# Mutational analysis of an antibody Fv against a Vibrio winged helix-turn-helix protein

The target is a winged helix-turn-helix domain-containing protein from Vibrio, with the sequence: MLEKNISFIVDEWQFMPNEGQIQFADSCITIDNRLTKLLEFLCLNPGLTHTRDELIEEVWSGSVLTDQVVTQAVFELRKVLKTHSKRTSSYIVTVPKRGYRFDGEVRVEKVELQKPDFLKPALQNPASQKPGQLDVNERQSPPES

The starting Fv, numbered sequentially along each chain, is: VH: DVQLQESGPSLVKPSQTLSLTCSVTGDSFFYLGWSWIRKFPGNRLEYMGYVRLLGITSYNPSLKSRISITRDTSKNQYYLDLNSVTTEDTATYYCANFLGKYWGQGTLVTVSA VL: DIVLTQSPATLSVTPGNSVSLSCRASQSVSDALHWYQQKSHESPRLLIKFVTTLASGIPSRFSGSGSGTDFTLSINSVETEDFGMYFCQQVLRPPFTFGGGTKLEIK

Here is the predicted structure of the unmutated complex.
């Protein structure tokens, strides 16, 4: 499983995926793993439009069999964000006939990622890995002088 | 606040590889996704591609056989390699965050013999 | 690739007047369209994201409208600092192509 310690800052709130927690101005909300995986994926890809099929594959490794499960997860996450955040417009936007997009301004708090050694190629989304889809163009730079 | 700065050669010979570095600094910075964009003489902008935090890339099909975008997260640096350049690759090269809020100042690269 | 066609190529305006700049997409991009300003010797500056949302720090005299294939950037009461190039960009599908630009210049 991917071991990373990324914390997301969105407007006034902070999402800590490893704890499954969202810290708002006046509340701290724990969300289940299903919603945690979805919110993490959306926060990693702000402004990108994702089809329901892409969410099923990328977030839950294809283990979710129907679009209704995606719709329900989106509905629940919207409710949490609407109830507890100060923003009046939705963070998760439905793009008609295309899917969903996250419209929050997201910053990543620099936490030290557990650096993959060359024998751990699975530093991926917590939701799934896609062998062959993990052709990472990571380049080890020589030390600077 | 986030600062982006491109660095690399200003002159490259035809058939060589153009290699540029984007260095990202600030009090809080984004791992989310970084793009390379170039501006040709005549003010035409071309989206070259991006790399996301976990290394997934997308390249403009017009460049796909020549382009590589990589990253070193420990240095917070992002790299562009463009192989087999010609004079038509002469342009100002920018790095930018994925959504276009932050841009480097740009670096002019001239390809000539 | 989704082609964005901007018109006019050049627009001359006296400061204080209002202008509209056009961007047309070769296929629908829904609301996934951004507008940028680029002044001489500067980097592009995000003005408007997703058709209508002003970026942080952008004056309210800038506004955007449209959907699908036809988009407009409007500048109410142009100021001297507004002269320069304006670009649209679609952000629906990679590659995230740009329009050819409109040069806004003093009349």
């Amino acid at each position: 499983m991917l071991e990373k310690n990324i914390s997301f800052i969105v407007d006034e709130w902070q999402f800590m995926p490893n704890e499954g927690q969202i810290q708002f101005a006046d509340s701290c909300i724990t969300i289940d793993n299903r919603l945690t995986k979805l919110l993490e994926f959306l926060c990693l890809n702000p402004g990108l439009t994702h089809t329901r099929d892409e969410l099923i594959e990328e977030v839950w490794s294809g283990s979710v069999l129907t679009d209704q499960v995606v719709t329900q997860a989106v509905f629940e996450l919207r409710k949490v964000l609407k109830t507890h955040s100060k923003r009046t417009s939705s963070y998760i936007v439905t793009v008609p006939k295309r899917g969903y997009r996250f419209d929050g301004e997201v910053r990543v708090e620099k936490v030290e990622l557990q650096k993959p050694d060359f024998l751990k190629p699975a530093l991926q989304n917590p939701a799934s890995q896609k062998p062959g889809q993990l052709d990472v163009n990571e380049r080890q730079s020589p030390p600077e002088s | 606040d986030v600062q982006l700065q491109e660095s690399g050669p200003s002159l490259v010979k035809p058939s060589q590889t153009l290699s540029l570095t984007c260095s990202v600094t600030g009090d809080s910075f984004f791992y989310l996704g970084w793009s390379w964009i170039r501006k040709f003489p005549g003010n035409r902008l071309e989206y070259m591609g991006y790399v996301r935090l976990l290394g997934i890339t997308s390249y403009n099909p017009s460049l796909k056989s020549r382009i590589s975008i990589t990253r070193d997260t420990s240095k917070n640096q992002y790299y562009l390699d463009l192989n087999s350049v010609t004079t038509e690759d002469t342009a100002t090269y920018y790095c930018a965050n994925f959504l276009g809020k932050y841009w480097g100042q740009g670096t002019l690269v001239t390809v000539s013999a | 690739d989704i082609v964005l066609t901007q018109s006019p190529a050049t627009l001359s305006v006296t400061p204080g007047n209002s202008v509209s700049l056009s961007c047309r997409a070769s296929q629908s991009v829904s609301d996934a369209l951004h507008w940028y300003q680029q002044k001489s010797h500067e980097s592009p500056r995000l003005l408007i994201k997703f058709v209508t949302t002003l970026a942080s720090g952008i004056p309210s005299r800038f506004s955007g409208s449209g959907s699908g294939t036809d988009f407009t950037l409007s500048i109410n009461s142009v100021e001297t600092e507004d002269f320069g190039m304006y670009f649209c960009q679609q952000v629906l599908r990679p590659p995230f192509t740009f329009g050819g630009g409109t040069k806004l210049e003093i009349k």

All structures and outcomes are computed rather than measured, with each mutation's effect inferred from how a structure prediction model rates the interface.

1. Heavy F98K, in CDR-H3, underperforms the starting design in silico and is discarded. The phenylalanine rests against target L48, whereas the mutant cannot be placed on the target with confidence. A positive charge may be unwelcome beside this nonpolar side chain, although there is no reliable structure to show it.

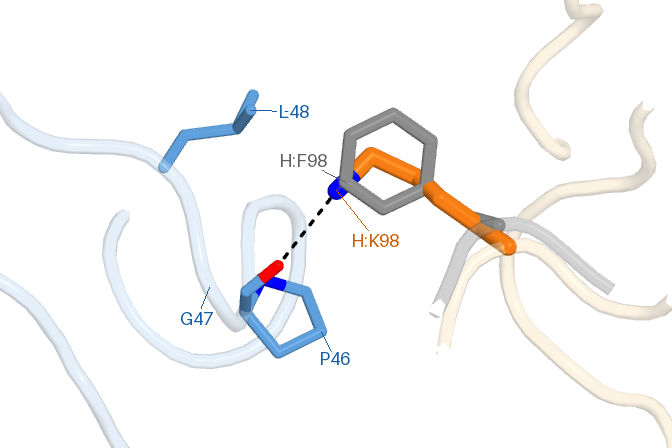
Heavy F98K near target P46, G47 and L48, with the old side chain in gray, the new one in orange and target residues in blue. Dashes in these pictures mark polar contacts in a single prediction; some don't hold up in repeat predictions, and the text doesn't count them.

2. With heavy F98N, the mutant roughly matches the parent, which is retained. Asparagine finds no consistent partner in place of target L48, and as the pose shifts, heavy L99 leaves target G47. Since these losses are tolerated, the lysine mutant probably suffers more from what it introduces than from the missing ring.

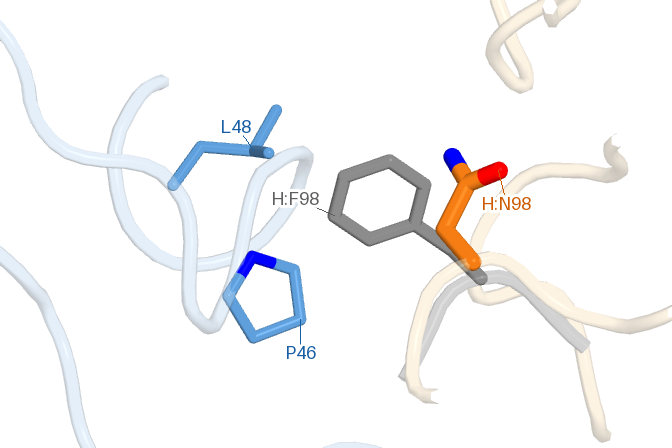
Heavy F98N with target P46 and L48.

3. Heavy L32P, in CDR-H1, outperforms the parent in silico by a wide margin and becomes the new parent. Leucine touches target L44, P46, V106 and V108, of which proline keeps only P46 and V106. The Fv moves, and heavy L99 loses target G47. The contacts alone do not explain the gain. Proline restricts the backbone, so it may hold the loop in a shape that suits this hydrophobic surface.

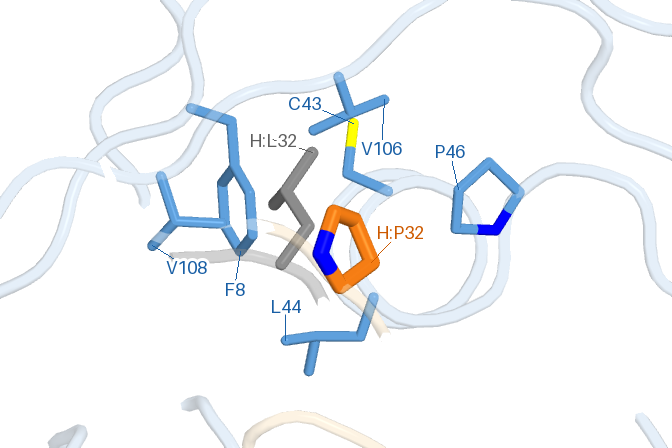
Heavy L32P among target L44, P46, V106 and V108.

4. In the same loop, heavy F29S severely underperforms the parent in silico and is dropped. The phenylalanine lies across target I9, R107 and E109, all in strands, where it can cover the isoleucine and the aliphatic stems of the charged residues. Serine holds none of them, probably because it is too short and polar. Heavy P32 reaches target V108 in the altered pose, but this does not compensate.

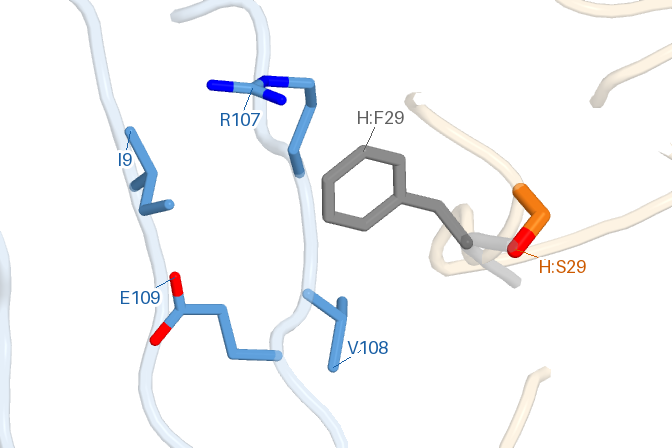
Heavy F29S with target I9, R107, V108 and E109.

5. The CDR-H2 mutation heavy L54S makes little difference in silico, so the parent stands. Leucine leans on target L44, while serine has no lasting contact and the pose changes. That hydrophobic contact therefore appears dispensable.

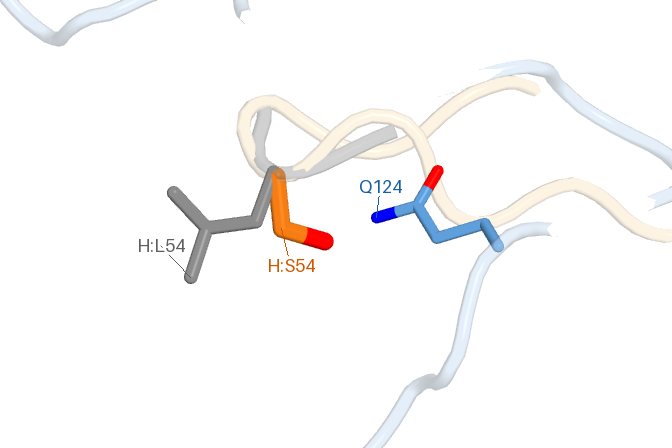
Heavy L54S with target Q124, the old binder superimposed on the new pose.

6. Heavy L54V performs on a par with the parent and is not adopted. In a shifted pose, the smaller, branched valine preserves the contact with target L44 and adds target L2. Together with the serine mutant, this suggests that nonpolar packing at this position has little influence.

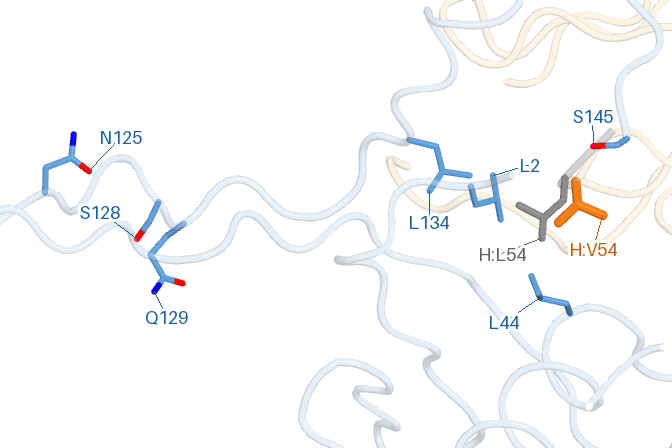
Heavy L54V with target residues including L2 and L44.

7. Light L92T, in CDR-L3, underperforms in silico, and the leucine stays. It sits against target T49 and R98, whereas threonine only grazes R98 once the Fv has moved. A longer nonpolar side chain probably reaches the arginine's aliphatic stem more easily than a short polar one does.

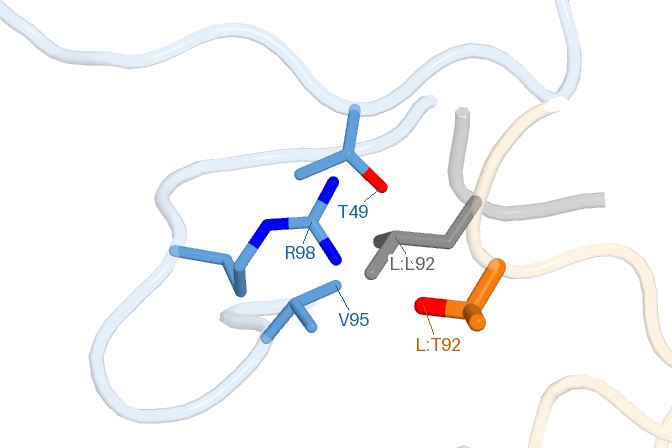
Light L92T beside target T49, V95 and R98.

8. The heavy F29N mutant underperforms the parent in silico and is set aside. Asparagine retains target R107 but gives up I9 and E109, and the accompanying shift again brings heavy P32 onto target V108. The penalty is milder than with serine, consistent with an amide replacing part of the surface that the ring supplies.

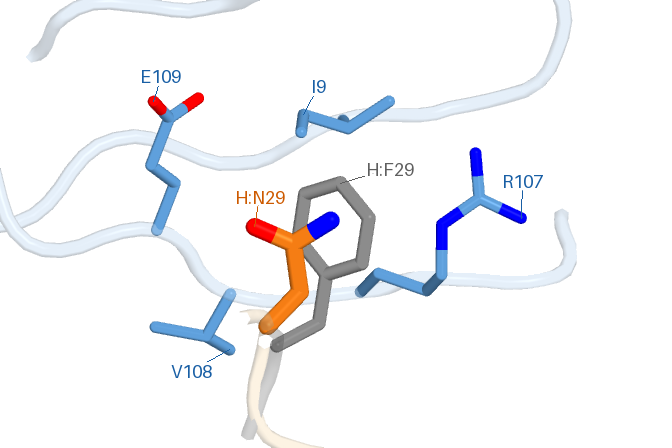
Heavy F29N with target I9, R107, V108 and E109.

9. Light S30Y, in CDR-L1, outperforms the parent in silico and is carried forward alongside heavy L32P. Serine merely brushes target V95, P96 and R98, while tyrosine settles against V95 and R98. Its broad ring plausibly fills space that serine leaves open. The pose also adjusts, adding packing between heavy K101 and target E105, light D31 and target V95, and light F50 and target G47. Packing is lost between heavy R52 and target N45, light F50 and target D103, and light L92 and target T49, so the gain may not be wholly local.

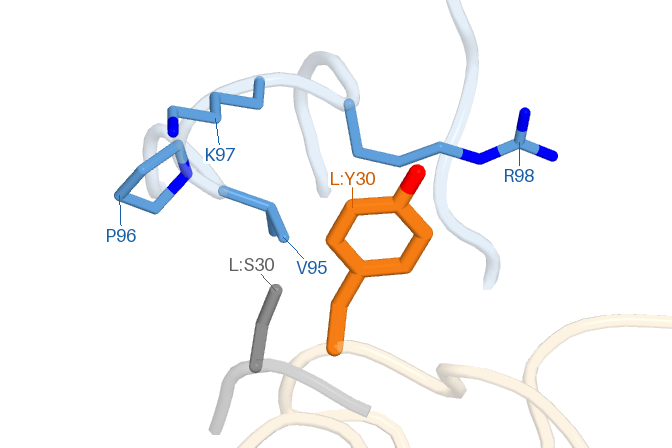
Light S30Y alongside target V95, P96, K97 and R98.

10. Introducing heavy L54D gives a mutant that outperforms the parent in silico and replaces it. Aspartate exchanges the leucine's contact with target L44 for target M1 and L2. In the new pose, heavy P32 meets target L44, heavy R52 rests on target N45 and light L92 on target R98. Meanwhile, light D31 leaves target V95, and light K49 loses its salt bridge to target E105. Because serine and valine bring no benefit here, the carboxylate may be what matters. It could favor the target's positively charged amino terminus, although no such salt bridge is seen.

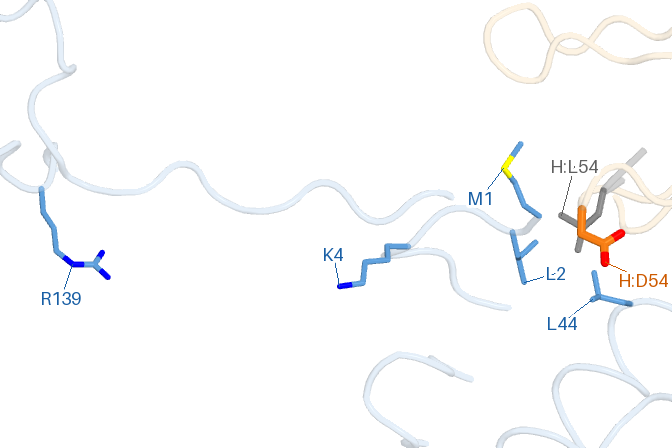
Heavy L54D with target M1, L2, K4 and L44.

11. Heavy F29Y comes out about level with the parent, which keeps its phenylalanine. Both rings cover target I9, R107 and E109, and the added hydroxyl makes no new hydrogen bond to the target. Set against serine and asparagine, this result suggests that the position needs a large aromatic surface.

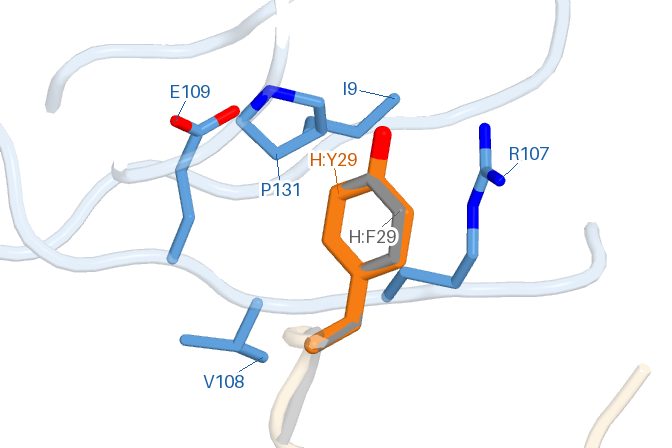
Heavy F29Y with target I9, R107 and E109, the old binder superimposed on the new pose.

12. In CDR-H3, heavy L99Q neither outperforms nor underperforms the parent in silico and is not kept. Leucine only skims target P46 and G47. Glutamine lies against P46 and forms hydrogen bonds to the backbone of target G104 and V106. As the pose shifts, heavy F98 closes on target P46 and light K49 recovers its salt bridge with target E105. The richer contacts bring no advantage, perhaps because the hydrogen bonds only repay the cost of removing water from the amide.

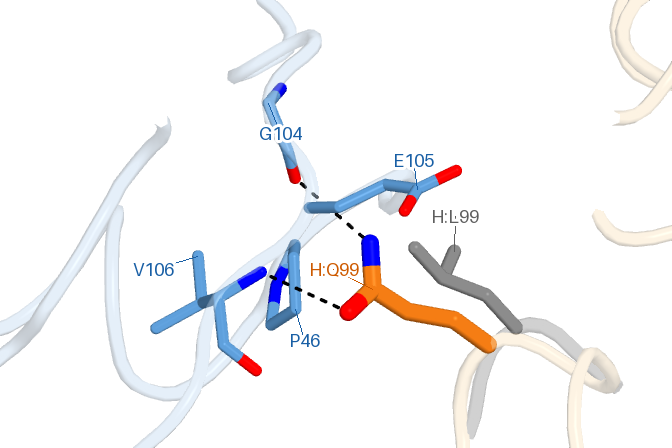
Heavy L99Q with target P46, G104, E105 and V106.

13. Light A32E, in CDR-L1, underperforms the parent in silico and is rejected. Alanine has no stable target contact, whereas glutamate gains a hydrogen bond to target T49 and a salt bridge with target R101. However, light Y30 loses its packing against target V95. Crowding of that tyrosine, or the cost of partly burying a charge, may outweigh the new polar bonds.

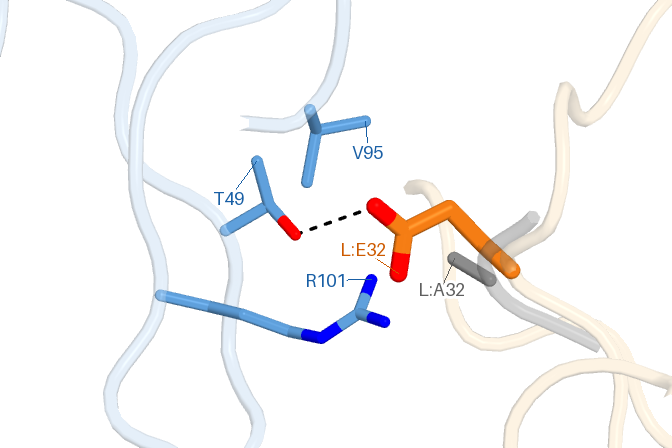
Light A32E with target T49, V95 and R101.

14. Heavy F98L leaves performance in silico essentially unchanged and is not taken up. In this parent, the phenylalanine makes only glancing contact with target L44 and P46. Leucine instead meets target L48, and the shifted pose puts heavy L99 against target G47. As with asparagine on the starting design, an uncharged replacement seems to be tolerated.

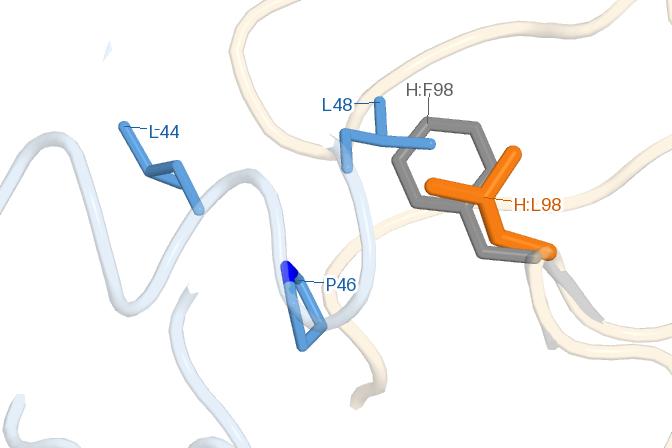
Heavy F98L with target L44, P46 and L48.

The best design overall carries heavy L32P/L54D and light S30Y. It far outperforms the starting design in silico, and its interface is predicted with confidence. Its sequence is: VH: DVQLQESGPSLVKPSQTLSLTCSVTGDSFFYPGWSWIRKFPGNRLEYMGYVRLDGITSYNPSLKSRISITRDTSKNQYYLDLNSVTTEDTATYYCANFLGKYWGQGTLVTVSA VL: DIVLTQSPATLSVTPGNSVSLSCRASQSVYDALHWYQQKSHESPRLLIKFVTTLASGIPSRFSGSGSGTDFTLSINSVETEDFGMYFCQQVLRPPFTFGGGTKLEIK

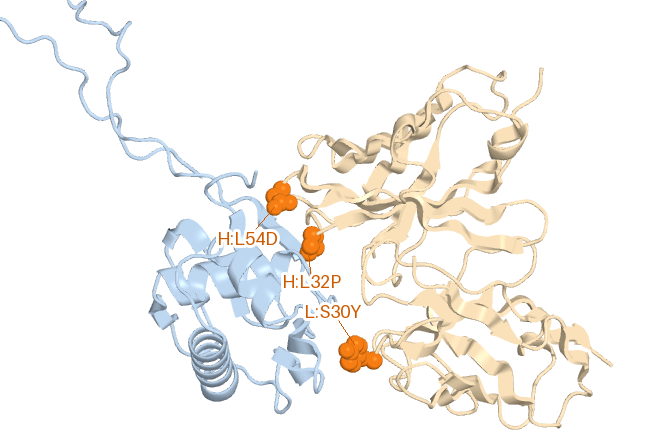
The whole final complex, with the target in pale blue, the binder in pale orange and the side chains of heavy L32P/L54D and light S30Y as orange spheres.

The predictions favor a binder whose CDR-H1 lies along the target's strand from R107 to K110. They prefer an aromatic ring at heavy 29, over target I9, R107 and E109, and proline at heavy 32, against target L44, P46, V106 and V108. Aspartate is favored at heavy 54, beside the target's amino terminus. On the light chain, tyrosine at 30 covers target V95 and R98, and leucine at 92 adds nonpolar contact with the same arginine.

Other modelled contacts remain untested by mutation. These include the backbone hydrogen bond from heavy F30 to target V108, the hydrogen bond from heavy R52 to target N45, and the salt bridges from heavy K101 to target E105 and from light D31 to target R101.

Heavy 98 and 99 accept the uncharged replacements tried. The predictions argue against lysine at heavy 98, small polar residues at heavy 29 or light 92, and glutamate at light 32, where added polar bonds come at the expense of neighboring packing.